# Antibody variants against an acyl carrier protein

The target was an acyl carrier protein from Actinomycetota. Its modelled binding site lay mainly on helices toward the C-terminus and mixed acidic, basic and nonpolar side chains.

Target sequence: MNRSPTMPVPTNTEVLQAIREELDAIKVPGAQEATEDQTWQDLDVDSLDLVELVKALEDRFGVAIADGRLKAIKTVGDAVALVQELAAEGAVA

The binder was an antibody Fv, with its heavy chain (HC) and light chain (LC) each numbered sequentially. Residues without a chain label belong to the target.

Starting design: VH: QVQLVQSGAEVKKPGASVKVSCKASGYTFTNYSMHWVRQAPGQGLEWMGYILPEAGRTKYNEKFKGKATMTSDTSASTAYMELSSLRSDDTAVYYCARFRVSEGYAFDYWGQGTTVTVSS VL: DIVMTQSPSTLSASVGDRVTITCKASQSDDLAVAWYQQKPGKAPKLLISDASTLASGVPSRFSGSGSGTEFTLTISSLQPDDFATYFCQQSSDYPYTFGQGTKLEIK

Modelled complex:
């Protein structure tokens, strides 16, 4: 019997840590200390960096983030929430 | 089937607080954010904010920061919204609504609404 | 804030008519737009998501279209059950915002 036939929905902490790693990979200062409340402006992340981050998150978590949703991703926490919701809805499907 | 059942109508005096509940069933409560929307008498709909129950993450419409506090009890599959320092212009129907991020980013299920009346 | 402006505010039509309600956004493109129906004393009900996707259980006489800053809800053959107020809503930027509503009255 398979006790978990679907991939587990990532936790808030798991997604936050993934974002920190991706910010570090694109050389954002203070990436490992990023908090959910910080805006991309707080982190000196520009629009190209954000697109790259979003792409990395899509690849890592197997989710699709619509282009029209990018405006709603204003803070680290917004990205965490969206990834969690998309992964959860994908697991149900 | 998905169902959101809200607590009953409330009549309050100015300065009081009220806590509205929204009990979810028919889906995994922690998989979806729960949003709150108000409708003042004769007015349109206003988005107030959300809670994502897994970590208790909240986001508020700036208009309602300091007025509304959103919480949840995952073991009871219930979201809460508390309104503090009530004024007469807080009189409205308050809805909880589940937000679907797949297939279109929309509120696919709504509670029946809770009428809060603030009068002196 | 993205302002969603509906027109008309009130629409009177006869059973069988084709009706169109328009929603204009104050800014932005690539908006995720939904349409809701609300009857008196009831919660809103989802009709259309992402501009054109019909929600489950919604009659096929309802359709949505649009892009950029202009979106429409169309009822191809108005039925008595369609007497209600209709709202558009954008969920692409915080705060999420609704149109002011269009009251559809059956002549």

All structures and changes in binding were computed from predicted interfaces, not measured. Each candidate carried one replacement in the template, meaning the best design up to that point.

## Heavy-chain contacts along the helices

The first candidate, HC L52->E, altered a CDR-H2 leucine that rested against A81, Q84 and E85. Relative to the template, it greatly weakened the predicted association. No reliable pose emerged, but a carboxylate here would probably sacrifice nonpolar packing and repel E85.

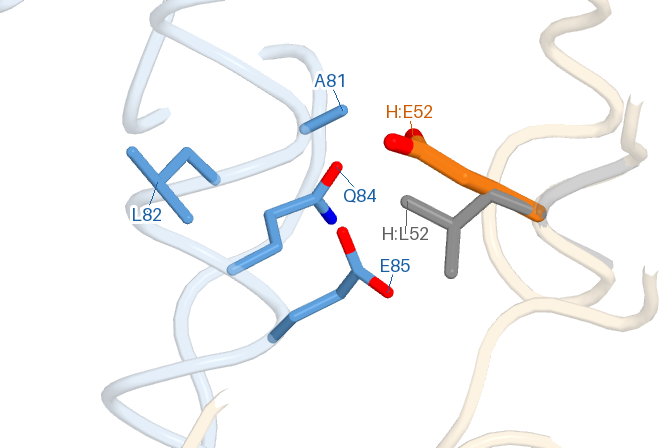
HC L52->E is overlaid on the template's pose, with the old side chain gray, the new one orange, and target residues A81, L82, Q84 and E85 blue. In every panel, a dashed line is a polar contact in that particular model; the description keeps to bonds found in a majority of the models.

HC Y32->H changed a CDR-H1 tyrosine lying against E89. Following this replacement, predicted binding was enhanced, and the candidate became the template. Histidine kept the packing and added a hydrogen bond to E89, suggesting that its smaller ring placed a donor better.

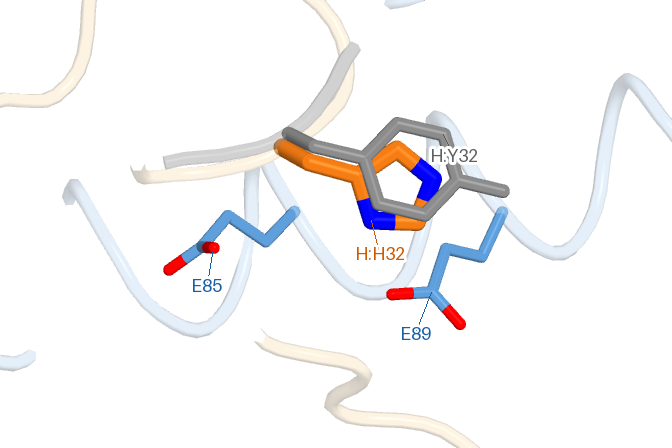
HC Y32->H is shown with target residues E85 and E89.

HC Y105->F removed the hydroxyl from a CDR-H3 ring that contacted A66 and R69. The modelled hold on the target became far looser. The complex could not be placed with confidence, and the earlier packing contacts did not explain why the hydroxyl mattered so much.

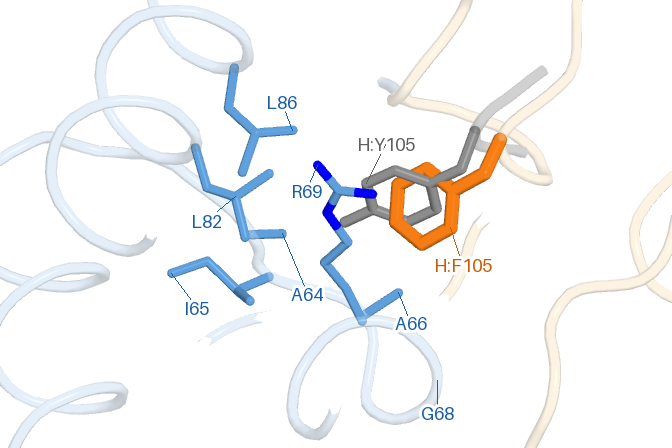
HC Y105->F is shown among target residues including A66, R69 and L82.

## Light-chain loops near G68 to K74

LC D93->F replaced a CDR-L3 aspartate that touched K71 and formed a salt bridge with K74. Under this replacement, predicted affinity hardly moved, and the template was retained. In a shifted pose, phenylalanine lay against K71, A72 and K74, while the heavy chain gained some hydrogen bonds and lost others. The new packing may have offset the lost charge pair.

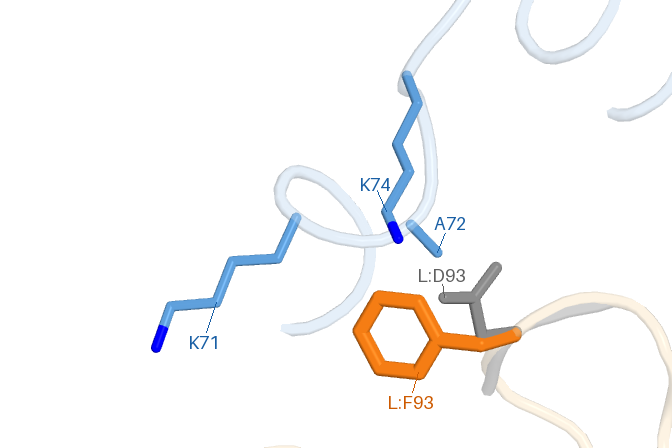
LC D93->F is shown with target residues K71, A72 and K74, with the template overlaid on the new pose.

LC S92->W changed the neighbouring serine, which hydrogen-bonded to the G68 backbone and, through its own backbone, to that of A72. Against the template, the candidate was predicted to be a far poorer binder. It had no dependable pose, plausibly because an indole could not fit where the backbones approached so closely.

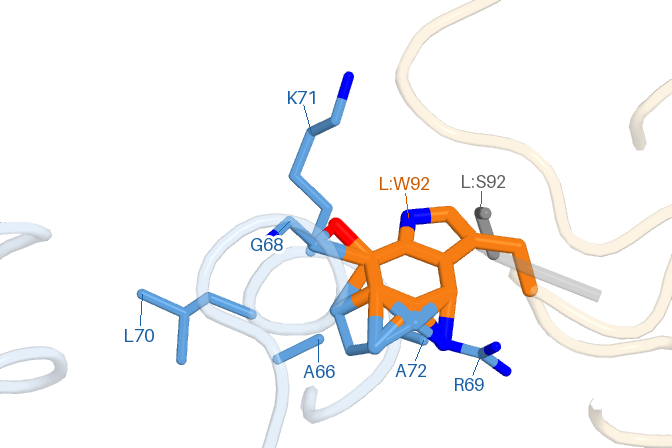
LC S92->W is shown among target residues including G68, R69 and A72.

LC D30->N neutralized a CDR-L1 aspartate that only grazed D67 and G68. It did not appreciably alter the computed association and was not kept. Asparagine remained equally peripheral, which probably explained the tolerance, although LC D29 lost its salt bridge with K71.

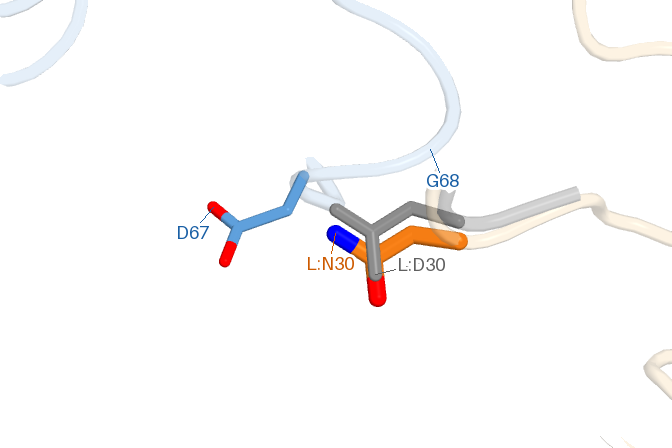
LC D30->N is shown with target residues D67 and G68.

## Polar contacts of CDR-H2, CDR-L3 and CDR-H3

HC R57->Y exchanged a CDR-H2 arginine that formed salt bridges with E36 and D78, hydrogen-bonded to the G77 backbone, and lay against G77 and A81. Following the exchange, predicted binding was sharply reduced. The pose was uncertain, but a neutral ring presumably could not satisfy this acidic patch.

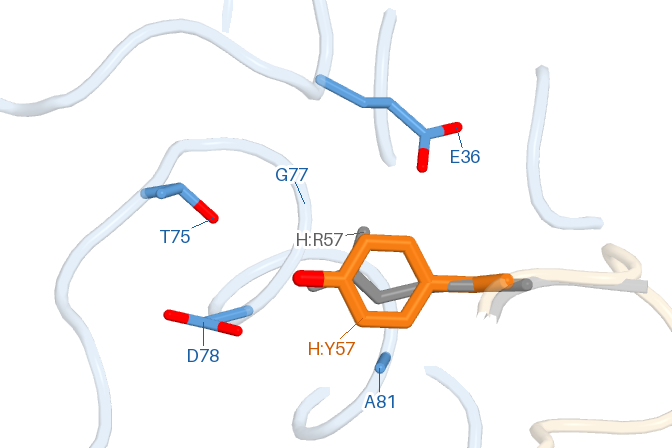
HC R57->Y is overlaid on the template's pose near target residues E36, G77 and D78.

LC Y94->L replaced a CDR-L3 tyrosine that hydrogen-bonded to R69 and touched A72. The binder's computed hold was much looser. No trustworthy geometry was obtained, though leucine's inability to form that hydrogen bond was a likely cause.

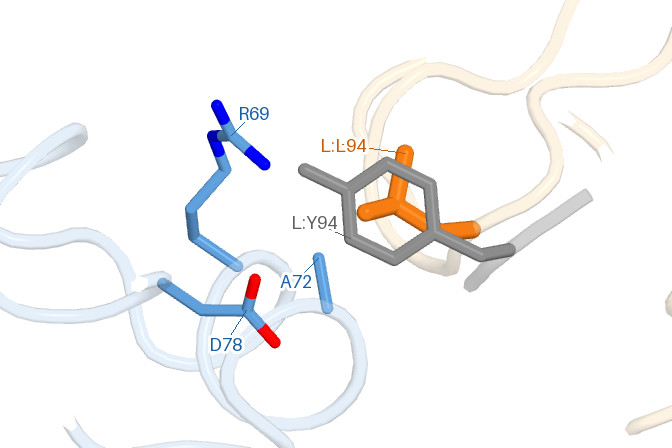
LC Y94->L is shown with target residues R69, A72 and D78.

HC S102->F altered a CDR-H3 serine that sat against E89 and hydrogen-bonded to it through both backbone and side chain. Predicted affinity moved steeply downward. The binder adopted a different pose, with phenylalanine against S47, L50 and L70, suggesting that the original polar site could not accommodate the ring.

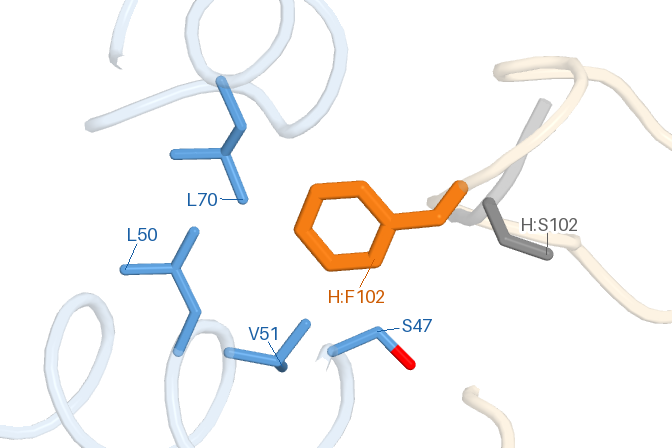
HC S102->F is shown near target residues S47, L50 and L70, with the template overlaid on the new pose.

HC R57->K put another positive residue in place of the arginine paired with E36 and D78. This was predicted to leave a much poorer binder than the template, and no reliable pose was found. Taken with the tyrosine result, it implied that charge alone was insufficient and that arginine's reach and branched hydrogen-bonding group mattered.

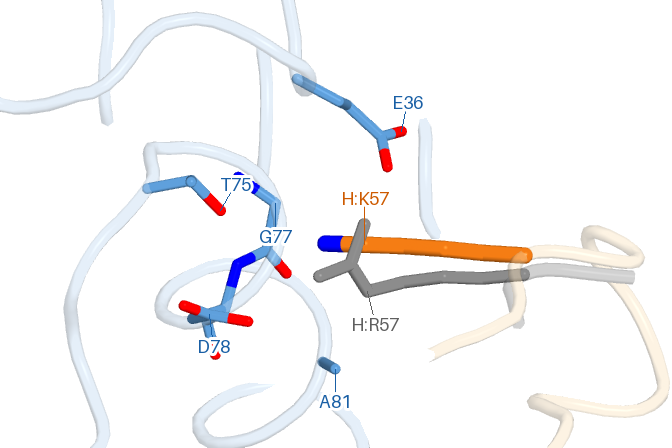
HC R57->K is overlaid on the template's pose near target residues E36, G77 and D78.

HC S102->N exchanged the hydroxyl bonded to E89 for an amide. Relative to the template, it weakened the modelled association. The backbone bond and packing with E89 survived, but the side-chain bond disappeared, as did contacts of HC V101 with L82 and LC S92 with A72. Both replacements at this position pointed to a preference for a small hydroxyl side chain.

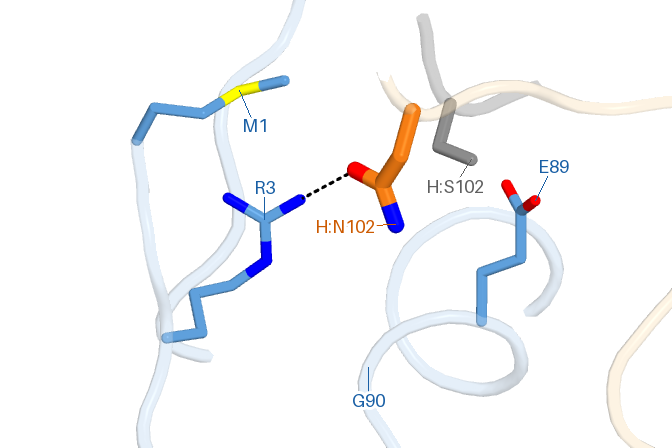
HC S102->N is shown with target residues M1, R3, E89 and G90.

LC S92->R introduced a long, charged side chain where serine met the backbones of G68 and A72. Following this replacement, computed binding was greatly reduced. The pose was unresolved. As with tryptophan, crowding was a plausible cause, perhaps compounded by repulsion from R69 and K71.

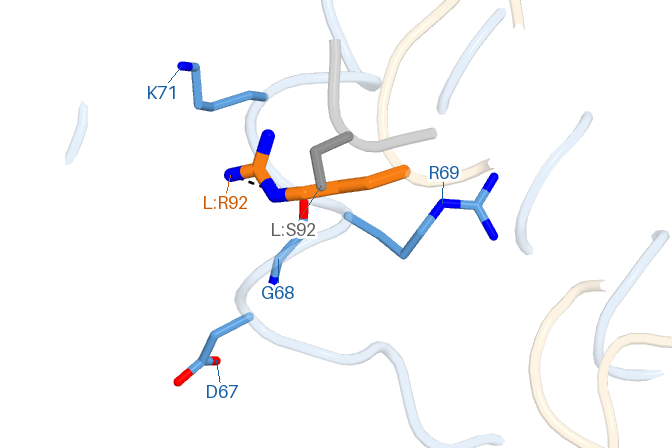
LC S92->R is shown with target residues D67, G68, R69 and K71.

## Contacts near the target's termini

HC E54->A shortened a CDR-H2 glutamate that hydrogen-bonded to the N12 backbone. The predicted hold became tighter, and this candidate became the template. Alanine touched V9, HC A55 reached Q84, HC R57 bonded to N12, and HC N31 gained a backbone bond to E89, while some contacts with A81, E85 and A88 were lost. Removing negative charge near an acidic surface may have let the loops settle more favorably.

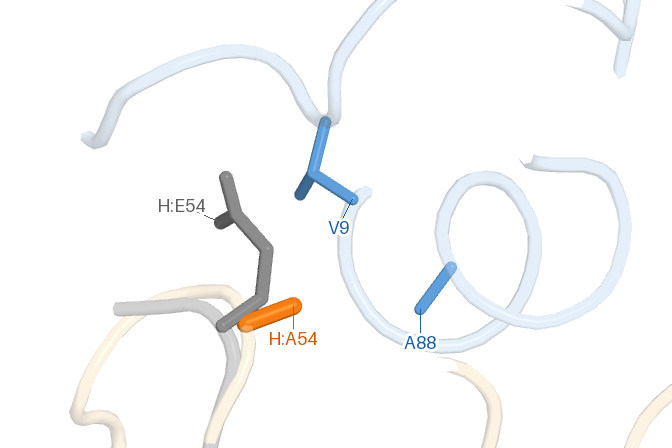
HC E54->A is shown with target residues V9 and A88, with the previous template overlaid on the new pose.

HC N31->Y replaced a CDR-H1 asparagine hydrogen-bonded to the backbones of E89 and A91. Under this replacement, expected affinity fell a long way. Tyrosine rested on V9 and A88 instead, while HC A55 and HC R57 lost contacts with Q84, and the latter also left V80. The ring's packing apparently could not repay these losses.

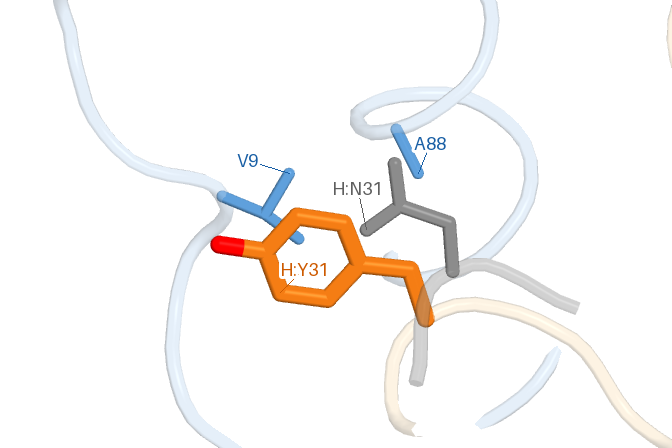
HC N31->Y is shown with target residues V9 and A88, with the template overlaid on the new pose.

## Positions around E85, E89 and R69

HC F99->L changed a CDR-H3 phenylalanine in marginal contact with E89. The candidate was predicted to be a better binder and was adopted as the template. Leucine only brushed E85 and E89, and packing of HC Y105 with A66 and LC S28 with K71 was lost. These contacts did not account for the gain.

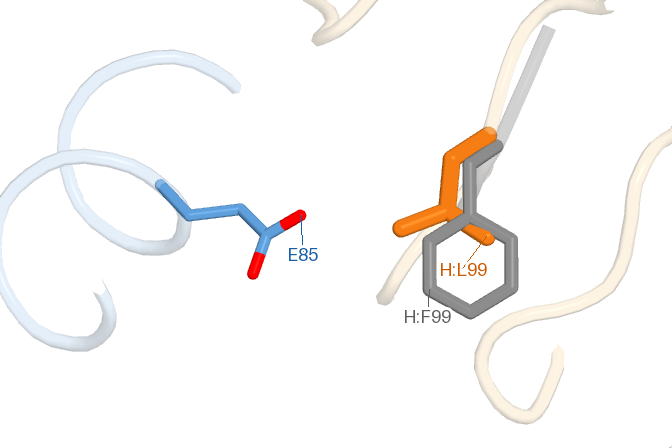
HC F99->L is shown with target residue E85.

LC Y94->E substituted an acid for the tyrosine that engaged R69 and A72. Relative to the template, it weakened the predicted association. Glutamate formed no salt bridge with R69 and merely skimmed K74. Together with the leucine result, this suggested that the site favored a ring and hydroxyl in combination.

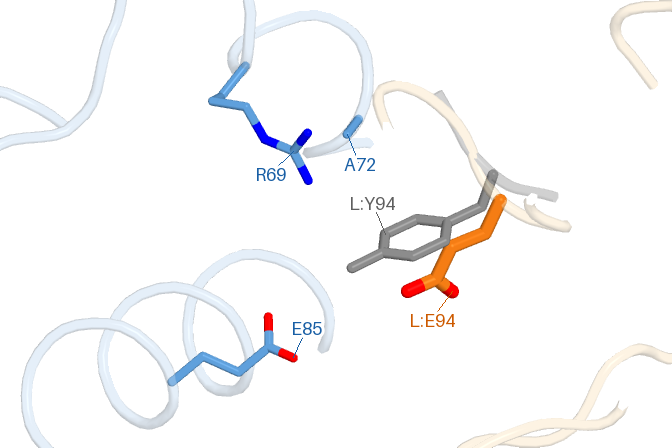
LC Y94->E is shown with target residues R69, A72 and E85.

HC N31->D placed a similarly sized acid where asparagine bonded to the E89 and A91 backbones. Predicted binding was essentially unaltered, and the template stood. The backbone bond to E89 persisted without the bond to A91. Since tyrosine had lost both, compact size and the E89 bond seemed to matter more.

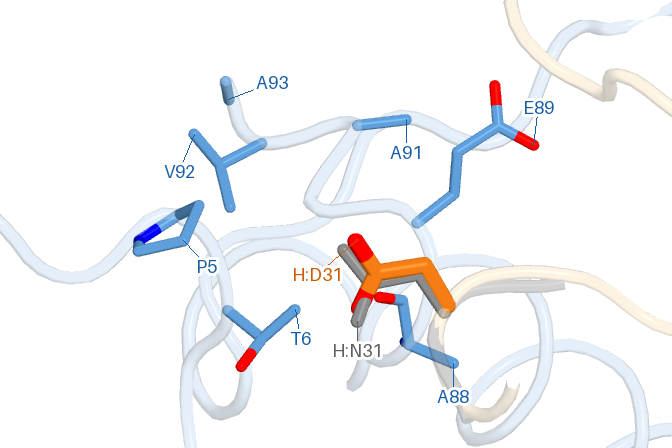
HC N31->D is shown among target residues including A88, E89 and A91.

## The interface as a whole

The best design carried HC Y32->H/E54->A/F99->L. It had a confidently modelled interface and was predicted to bind far better than the start.

Final design: VH: QVQLVQSGAEVKKPGASVKVSCKASGYTFTNHSMHWVRQAPGQGLEWMGYILPAAGRTKYNEKFKGKATMTSDTSASTAYMELSSLRSDDTAVYYCARLRVSEGYAFDYWGQGTTVTVSS VL: DIVMTQSPSTLSASVGDRVTITCKASQSDDLAVAWYQQKPGKAPKLLISDASTLASGVPSRFSGSGSGTEFTLTISSLQPDDFATYFCQQSSDYPYTFGQGTKLEIK

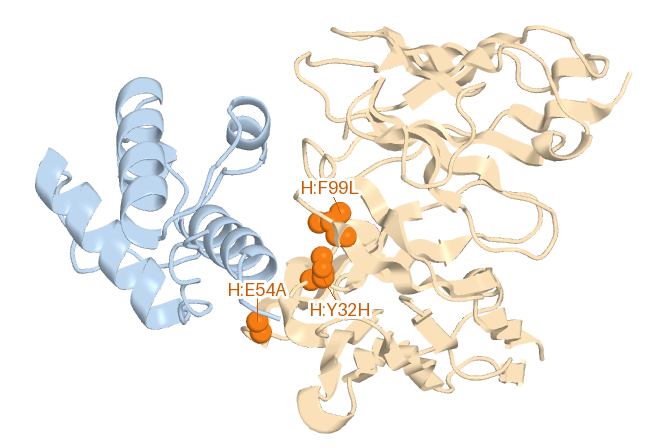
The final complex is shown with the target pale blue, the binder pale orange, and side chains that differ from the start as orange spheres.

The predictions favored compact polar residues around E89: serine at HC 102, asparagine or aspartate at HC 31, and histidine at HC 32, although that histidine retained only packing in the final model. Along the same helix, leucine suited HC 52, and HC V101 supplied further packing but was never varied. Alanine was preferred at HC 54 and leucine at HC 99. The acidic patch favored arginine at HC 57, which paired with E36 in the final model while HC K59 paired with D78. Around R69, tyrosine was preferred at both LC 94 and HC 105.

LC 30 and LC 93 tolerated the replacements tried. The predictions argued against bulky residues at LC 92, HC 31 and HC 102, glutamate at HC 52 and HC 54, and even conservative substitutes for HC R57 and HC Y105.